Nanobody mutations at a helical site on phosphoribosyl-ATP pyrophosphatase

Target, phosphoribosyl-ATP pyrophosphatase from Hyphomicrobiales: MTDSVQKLYAAVLSARAHDPARSRTAKLIREGVPKMAKKLGEEAVEVGIEAVQNNRPAVVRESADLLYNLVVLWSELGITPGEIWREMDRREELYGIAEKLPKSRHGGQAPAGETSKDVTRHEVPHPLLLHGKHR

Starting nanobody (VHH): QVQLQESGGGLVQAGGSLRLSCTTSGFTDDDYLLSWFRQAPGEEREFVGAIIYIDGTTDYADSVKGRFTISRDNAKNTFYLQMNSLKTEDTAVYYCARLNIGKRNPTFDVWGQGTQVTVSS

Folding the sequences together gives this model.
């Protein structure tokens, strides 16, 4: 995982020297953050669609596309994969990633009689803006 | 100030090898991409290959993949471009350049002066 993402990151950074007419990545970089954000949302939707249809090979392919678009966005914002891994490590040390729960609890929604744990201390990120499907 | 200086260019016969050096100075804690470019007379500058400083991950242009290798010697603050199986098409001025990874909209903001490589047939 880490090696593949780091290789992708290097390739995405290197694309800044490539001709946009000959490189999809260089073209996306030239188009800027709003386009990158749109593409990221589109790929996230595609992963979900294929998961609902139980199409494992397509989920793998669309997840790779999602990761690609995320890495392009990271590179443009000056964010490194290492910074992301450090945030994941921080969460694991403090909370255990597998124990994180959604933070959408409101009055009247929790089942009665449930013994409380420190699950309410987890933060749930807001989903990104999603758009119609285009590539 | 961050500075880059290439060395090691020269004349070599086709099929031969040459090693270029890119010596760095004035570096900070920031991570960066170190890239090699080349420019033949009358042509646009062309990407050759790159290495991410912290983890050593590399990327290469298809035209040189398998023949050129980028490495580093952190003790000497130097990056190398090992060029093997050289072809006359590899004749160019070779530059190293830096892209600072920790900035928004990163660009290649520091360039060396270039070193001439000439491959004779």
């Amino acid at each position: 995982m880490t090696d593949s993402v780091q290789k992708l990151y290097a390739a995405v950074l290197s694309a800044r020297a490539h001709d946009p007419a000959r490189s999809r990545t260089a073209k996306l970089i030239r188009e800027g953050v709003p386009k990158m954000a749109k593409k990221l949302g589109e790929e996230a939707v595609e992963v979900g669609i294929e998961a609902v249809q139980n199409n494992r090979p397509a989920v793998v392919r669309e997840s790779a596309d999602l990761l690609y678009n995320l890495v392009v966005l990271w590179s443009e914002l000056g964010i490194t994969p290492g910074e992301i891994w450090r945030e994941m490590d921080r969460r694991e040390e403090l909370y255990g990633i597998a124990e994180k729960l959604p933070k959408s609890r409101h009055g009247g929604q929790a089942p009665a009689g449930e013994t409380s744990k420190d699950v309410t201390r987890h933060e749930v990120p807001h989903p990104l803006l999603l758009h119609g499907k285009h590539r | 100030q961050v500075q880059l200086q290439e060395s090691g260019g020269g004349l070599v016969q086709a099929g031969g090898s040459l090693r270029l050096s890119c010596t760095t100075s004035g570096f900070t804690d920031d991570d960066y991409l170190l890239s090699w470019f080349r420019q033949a007379p009358g042509e646009e500058r062309e990407f050759v290959g790159a290495i991410i400083y912290i983890d050593g991950t590399t990327d290469y242009a298809d035209s040189v993949k398998g023949r050129f290798t980028i490495s580093r010697d952190n003790a000497k603050n130097t990056f190398y471009l090992q060029m093997n199986s050289l072809k006359t098409e590899d004749t160019a001025v070779y530059y190293c350049a830096r892209l600072n990874i920790g900035k928004r909209n990163p660009t290649f903001d520091v360039w060396g002066q270039g070193t001439q490589v000439t491959v004779s047939s």

The site lay mainly along a target helix, from Gln6 to Ala17, and at a helix end around Glu76 and Leu77. Residues are numbered sequentially along each chain, without an antibody scheme. All structures and outcomes here were computed, and none was measured. Each candidate was made from the best design so far, the parent, and compared with it.

The first candidate carried I52V/P106D. In the binder's CDR2, Ile52 rested on target Tyr9 and Ala10. In CDR3, Pro106 lay against target Arg16 and Glu76, its backbone hydrogen-bonded to the arginine. Introducing the pair was predicted to lower binding sharply. The variant could not be placed reliably on the target. A smaller side chain at 52 or an acid near target Glu76 could have been responsible.

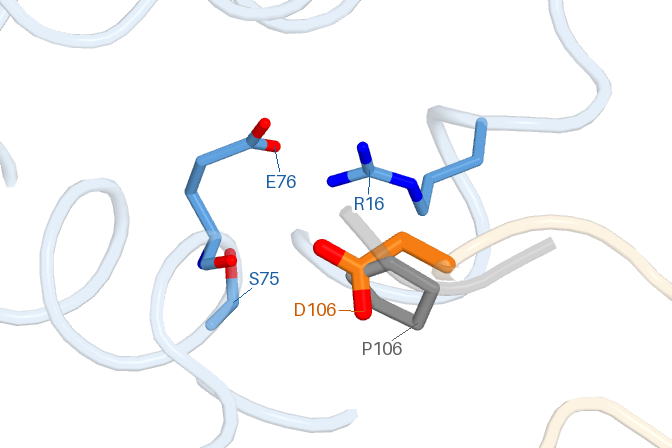
P106D overlaid on the parent's pose, with the old side chain gray, the new one orange, and target Arg16, Ser75 and Glu76 blue. Each close-up shows one of several predicted models, with close polar atoms joined by dashes; some don't hold up in repeat predictions, and the text doesn't count them.

D59T/N105Y changed binder Asp59, which touched target Ala11, and binder Asn105, which hydrogen-bonded to target Arg16 and, backbone to backbone, to Glu76. In this variant, predicted binding was far weaker than in the parent. No dependable complex emerged, though tyrosine may have been too bulky where the backbones met.

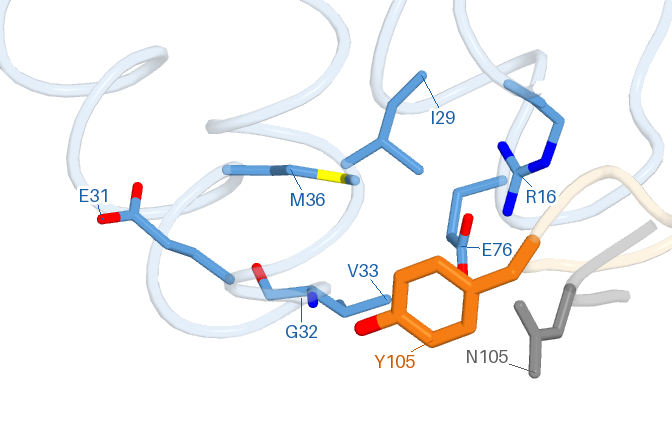
N105Y overlaid on the parent's pose, near target Arg16, Val33 and Glu76.

D55H/P106H replaced binder Asp55, a hydrogen-bond partner of target Gln6, and the proline against target Arg16 and Glu76. The variant was modelled as a much weaker binder than the parent, with an uncertain position. Proline restricts the backbone, so its loss may have loosened CDR3, but it was never mutated alone.

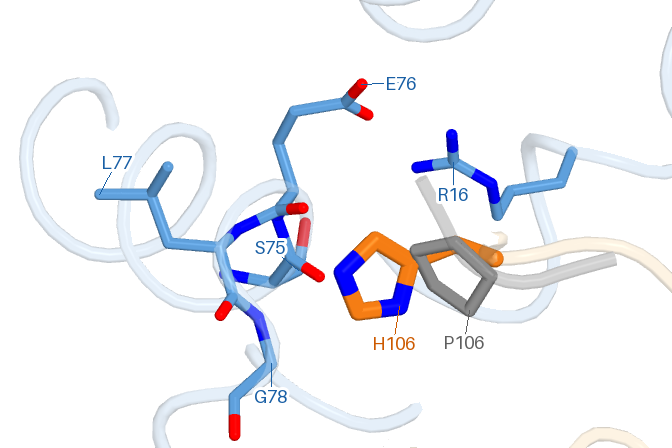
P106H overlaid on the parent's pose, near target Arg16 and Glu76.

T57D altered the CDR2 threonine that sat against target Gln6, Lys7 and Ala10. If this mutation was introduced, binding was expected to weaken greatly. No reliable contacts could be assigned. Despite the nearby lysine, the cost of partly burying a carboxylate may have outweighed any attraction.

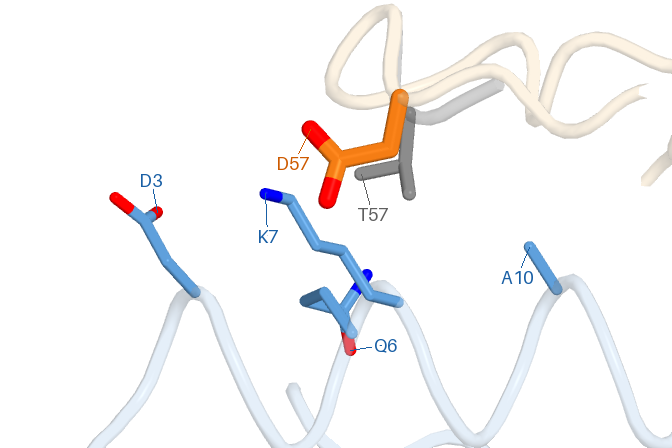
T57D overlaid on the parent's pose, near target Asp3, Gln6, Lys7 and Ala10.

T57Y/G102L changed the same threonine along with CDR3 Gly102, which only grazed target Gly78. Basically, the pair pushed predicted binding far downward. The binding geometry was unresolved. Crowding of the helix by tyrosine was plausible, although the leucine could also have contributed.

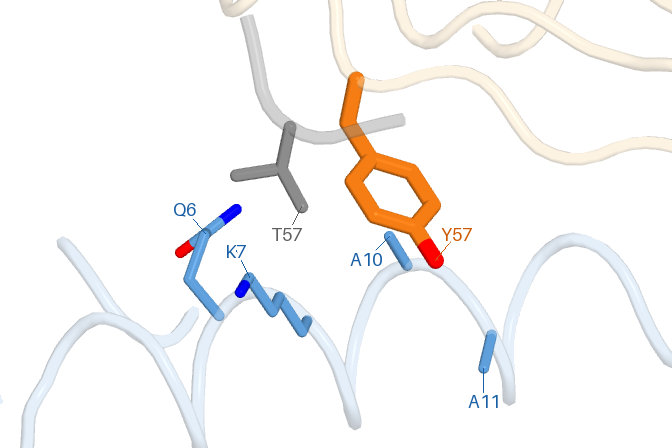
T57Y with target Gln6, Lys7, Ala10 and Ala11.

I52F put an aromatic ring in place of the binder isoleucine on target Tyr9 and Ala10. Introducing it lowered computed binding steeply and left no trustworthy pose. Since both residues are hydrophobic, size or shape was the likely problem.

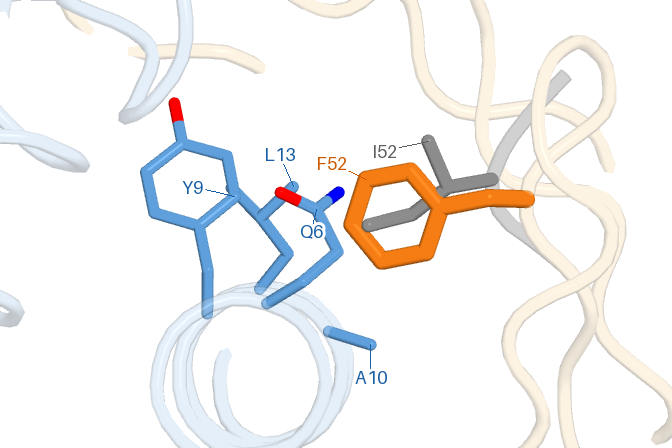
I52F with target Gln6, Tyr9, Ala10 and Leu13.

A50D/L99Y changed binder Ala50, in slight contact with target Ser14, and binder Leu99, which leaned on target Arg16. In this variant, the modelled association was far weaker than in the parent. Without a reliable complex, a buried charge at 50 could not be told apart from an oversized ring at 99 as the cause.

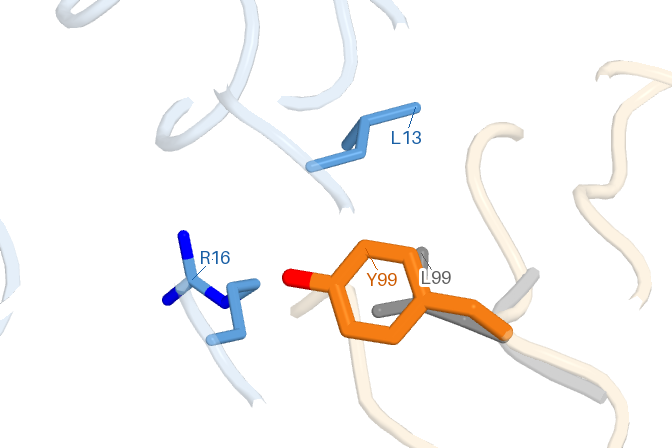
L99Y overlaid on the parent's pose, near target Leu13 and Arg16.

L99A/F108E shortened that leucine and replaced binder Phe108, which brushed target Arg16 and Ala17. This candidate was predicted to be a much weaker binder than the parent, and its placement was uncertain. Both mutations removed nonpolar surface that probably helped cover the end of the helix.

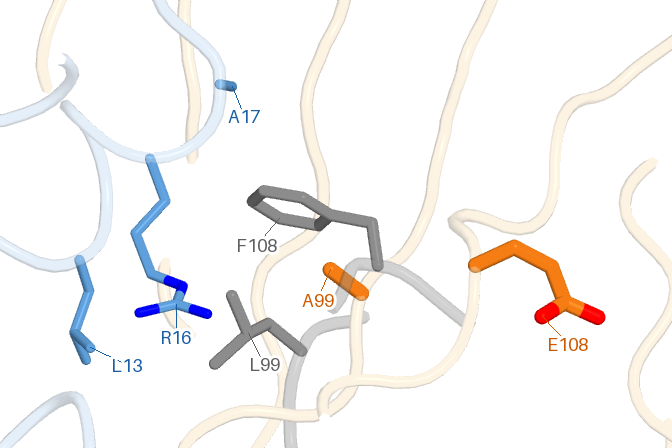
L99A/F108E with target Leu13, Arg16 and Ala17.

I101L exchanged the CDR3 isoleucine lying on target Tyr9 and Leu13 for its isomer. If leucine was introduced here, binding was expected to fall greatly. No convincing complex remained to explain why. Isoleucine branches closer to the backbone, which may have mattered for fit or loop shape.

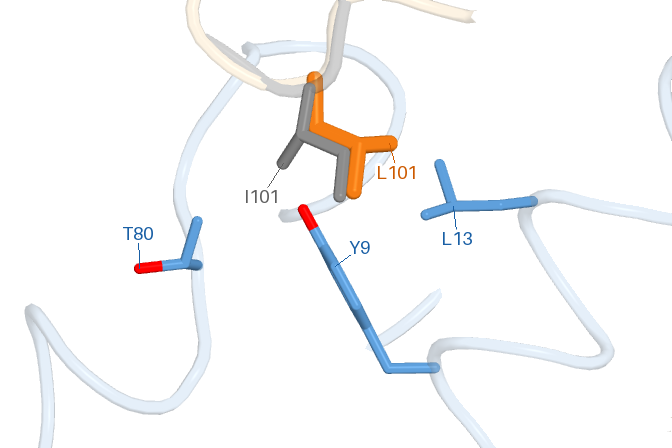
I101L overlaid on the parent's pose, near target Tyr9, Leu13 and Thr80.

G102E/F108G changed two lightly engaged binder residues, the glycine by target Gly78 and the phenylalanine by target Arg16 and Ala17. In essence, it drove predicted binding far down, with no settled pose. The added acid may have been repelled by target Glu83, or losing the ring may have destabilized CDR3.

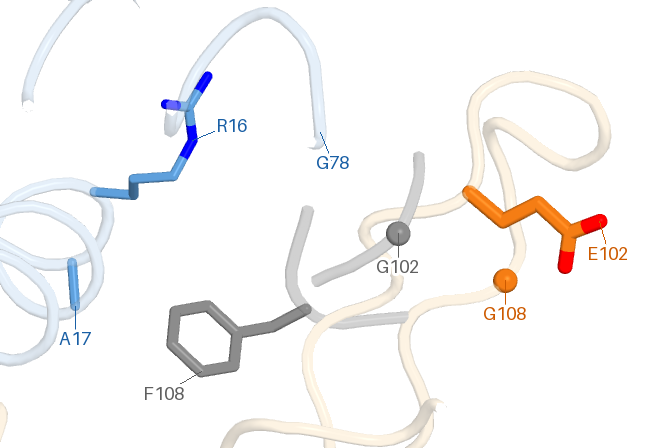
G102E/F108G overlaid on the parent's pose, near target Arg16, Ala17 and Gly78.

L33S/G102T replaced CDR1 Leu33, which met target Leu13, and again the glycine by target Gly78. Introducing both was predicted to lower binding. The complex was poorly defined. Loss of the leucine-to-leucine contact was a reasonable explanation, though the threonine's share was unknown.

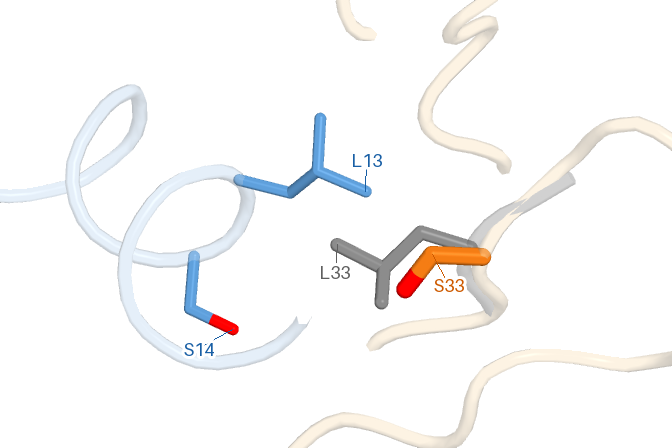
L33S overlaid on the parent's pose, near target Leu13 and Ser14.

L99M/N105S, still on the starting design, changed the binder leucine against target Arg16 and the asparagine bonded to target Arg16 and Glu76. In this variant, predicted binding was stronger, and it became the parent. Met99 reached target Leu13 as well as Arg16. Ser105 gave up the arginine, kept the backbone bond to Glu76 and added another hydrogen bond to that residue. A flexible methionine and a short hydroxyl side chain may each have fitted better, but their effects were not separated.

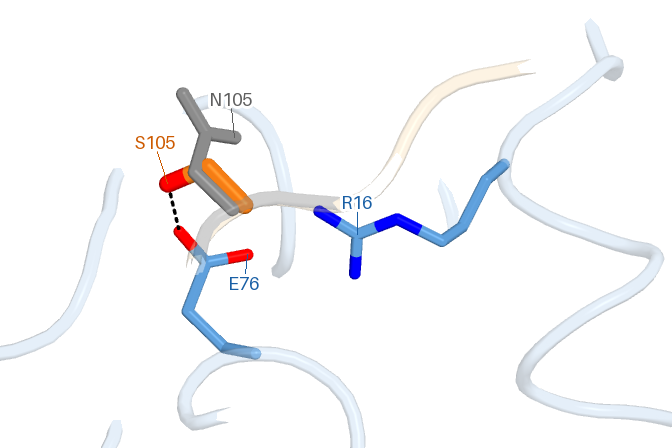
N105S with target Arg16 and Glu76.

G102K put lysine in place of the binder glycine that skimmed target Gly78. The variant was modelled as a far stronger binder than the parent and was carried forward. Lys102 made only glancing contact with target Gly78, Thr80 and Glu83, while binder Arg104 lost its contact with target Leu77. These contacts hardly explained so large a gain, though longer-range attraction to Glu83 may have contributed.

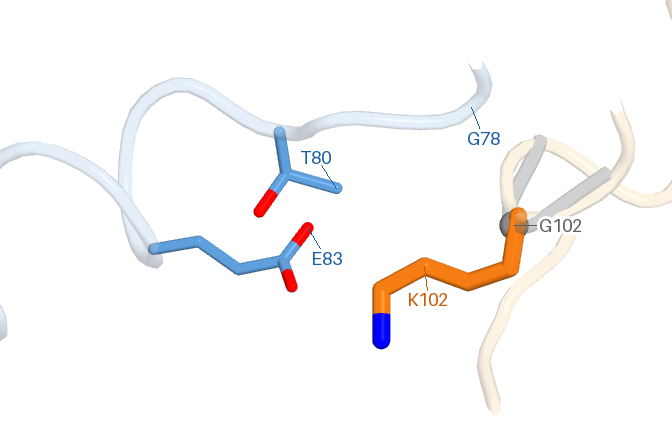
G102K with target Gly78, Thr80 and Glu83.

I52L/F108W changed binder Ile52, by then against target Tyr9, Ala10 and Leu13, and binder Phe108, by then resting on target Ala17. If both were introduced, binding was expected to improve, and this candidate became the parent. Leu52 kept Tyr9 and Ala10, while Trp108 spread over target Ser14, Arg16 and Ala17. Elsewhere, binder Phe47 gained contact with Ala17, and binder Lys102 formed a salt bridge with target Glu83. The broader indole ring may have covered the helix better, although neither mutation was tried alone.

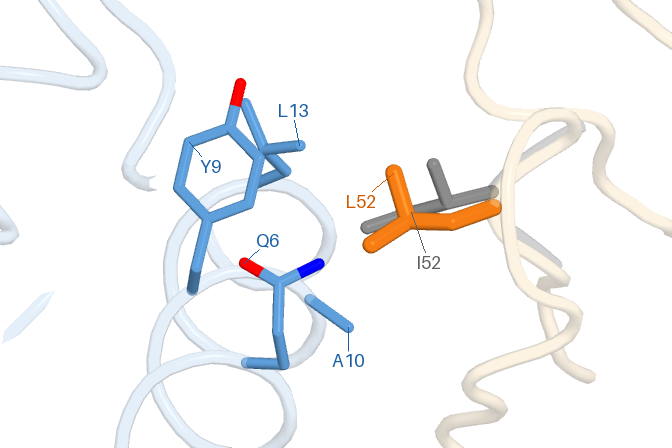
I52L with target Gln6, Tyr9, Ala10 and Leu13.

I101M/W108D replaced binder Ile101, seated on target Tyr9, Leu13 and Thr80, and the new tryptophan over target Ser14, Arg16 and Ala17. Basically, the pair sent computed binding steeply downward. No reliable arrangement was found. Trading a branched side chain for a flexible one, and a large ring for a small acid, may have disturbed both packing patches.

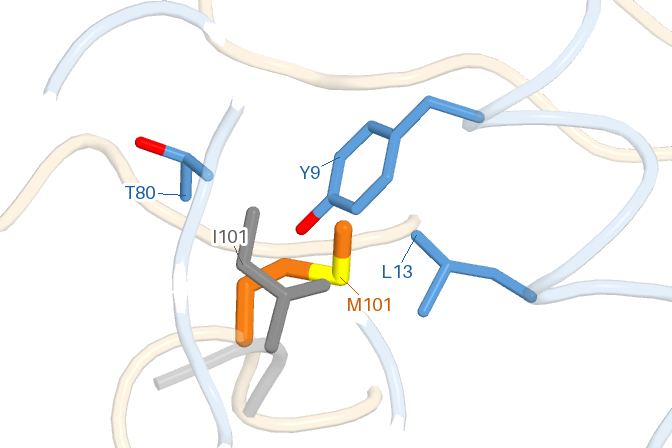
I101M overlaid on the parent's pose, near target Tyr9, Leu13 and Thr80.

D55E lengthened the binder aspartate that hydrogen-bonded to target Gln6. Introducing it left predicted binding about the same, and the parent was kept. Glu55 lay against Gln6 without the hydrogen bond, and binder Thr57 lost contact with that glutamine. This suggested that the bond was dispensable, at least with an acid still at 55.

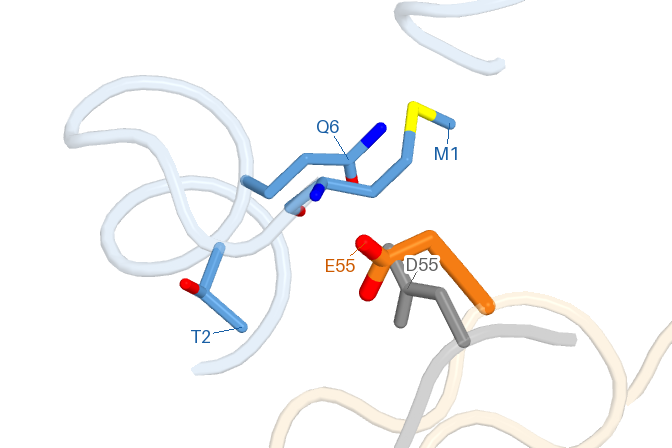
D55E with target Met1, Thr2 and Gln6.

D59V/K102P changed binder Asp59, which now touched target Ala10 and Ala11 and hydrogen-bonded to Ser14, and the lysine paired with target Glu83. In this variant, modelled binding was far weaker than in the parent, and the pose was uncertain. Neither new side chain could make its predecessor's polar interaction, and proline may also have distorted CDR3.

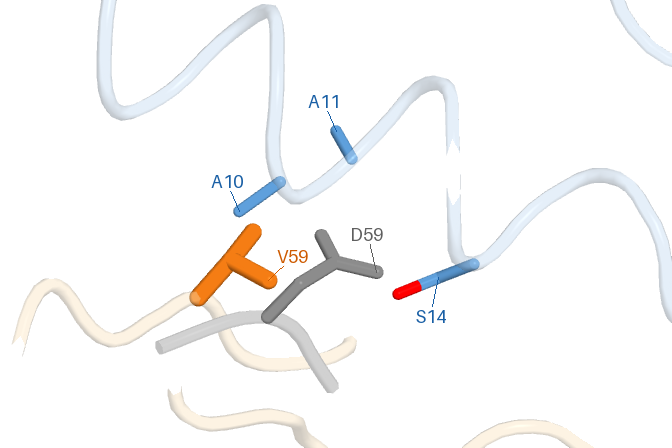
D59V with target Ala10, Ala11 and Ser14.

K102G/S105N restored two starting residues, replacing the binder lysine bridged to target Glu83 and the serine bonded to target Glu76. This candidate was predicted to be a far weaker binder than the parent. Gly102 merely brushed target Thr80, Asn105 made its backbone bond with target Gly78 instead of Glu76, and binder Thr57 lost target Gln6. The loop appeared to have shifted, suggesting that the lysine, the serine or both had held it in place.

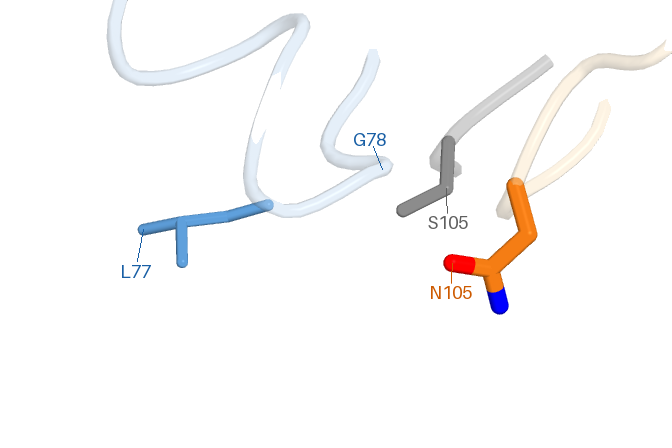
S105N near target Leu77 and Gly78, with the parent overlaid on the variant's pose.

The best design overall carried I52L/L99M/G102K/N105S/F108W. It had a confidently modelled interface and was predicted to bind far better than the start.

Its sequence: QVQLQESGGGLVQAGGSLRLSCTTSGFTDDDYLLSWFRQAPGEEREFVGAILYIDGTTDYADSVKGRFTISRDNAKNTFYLQMNSLKTEDTAVYYCARMNIKKRSPTWDVWGQGTQVTVSS

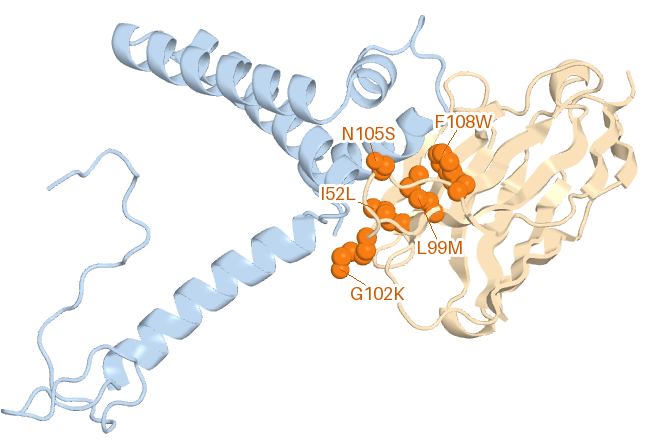
The whole final complex, with the target pale blue, the binder pale orange and the side chains that differ from the start as orange spheres.

The predictions favored a binder that covered the target helix with well-fitted nonpolar side chains. Binder Leu33, Met99 and Ile101 gathered around target Leu13, and an aliphatic residue at 52 covered target Tyr9 and Ala10. Binder Trp108 joined framework Phe37 and Phe47 around target Ala17. Among polar residues, the clearest evidence supported lysine at 102, facing target Glu83. The favored design also had a small hydroxyl side chain at 105 and proline at 106 against target Glu76, threonine at 57 by target Thr2, Gln6 and Lys7, and aspartate at 59 bonded to target Ser14. Either acid served at 55.

The predictions argued most directly against phenylalanine at binder position 52, aspartate at 57 and even leucine at 101, each very costly alone. Paired mutations suggested, less firmly, avoiding the loss of Leu33 or Pro106, a tiny or aromatic residue at 99, and glycine or an acid at 108.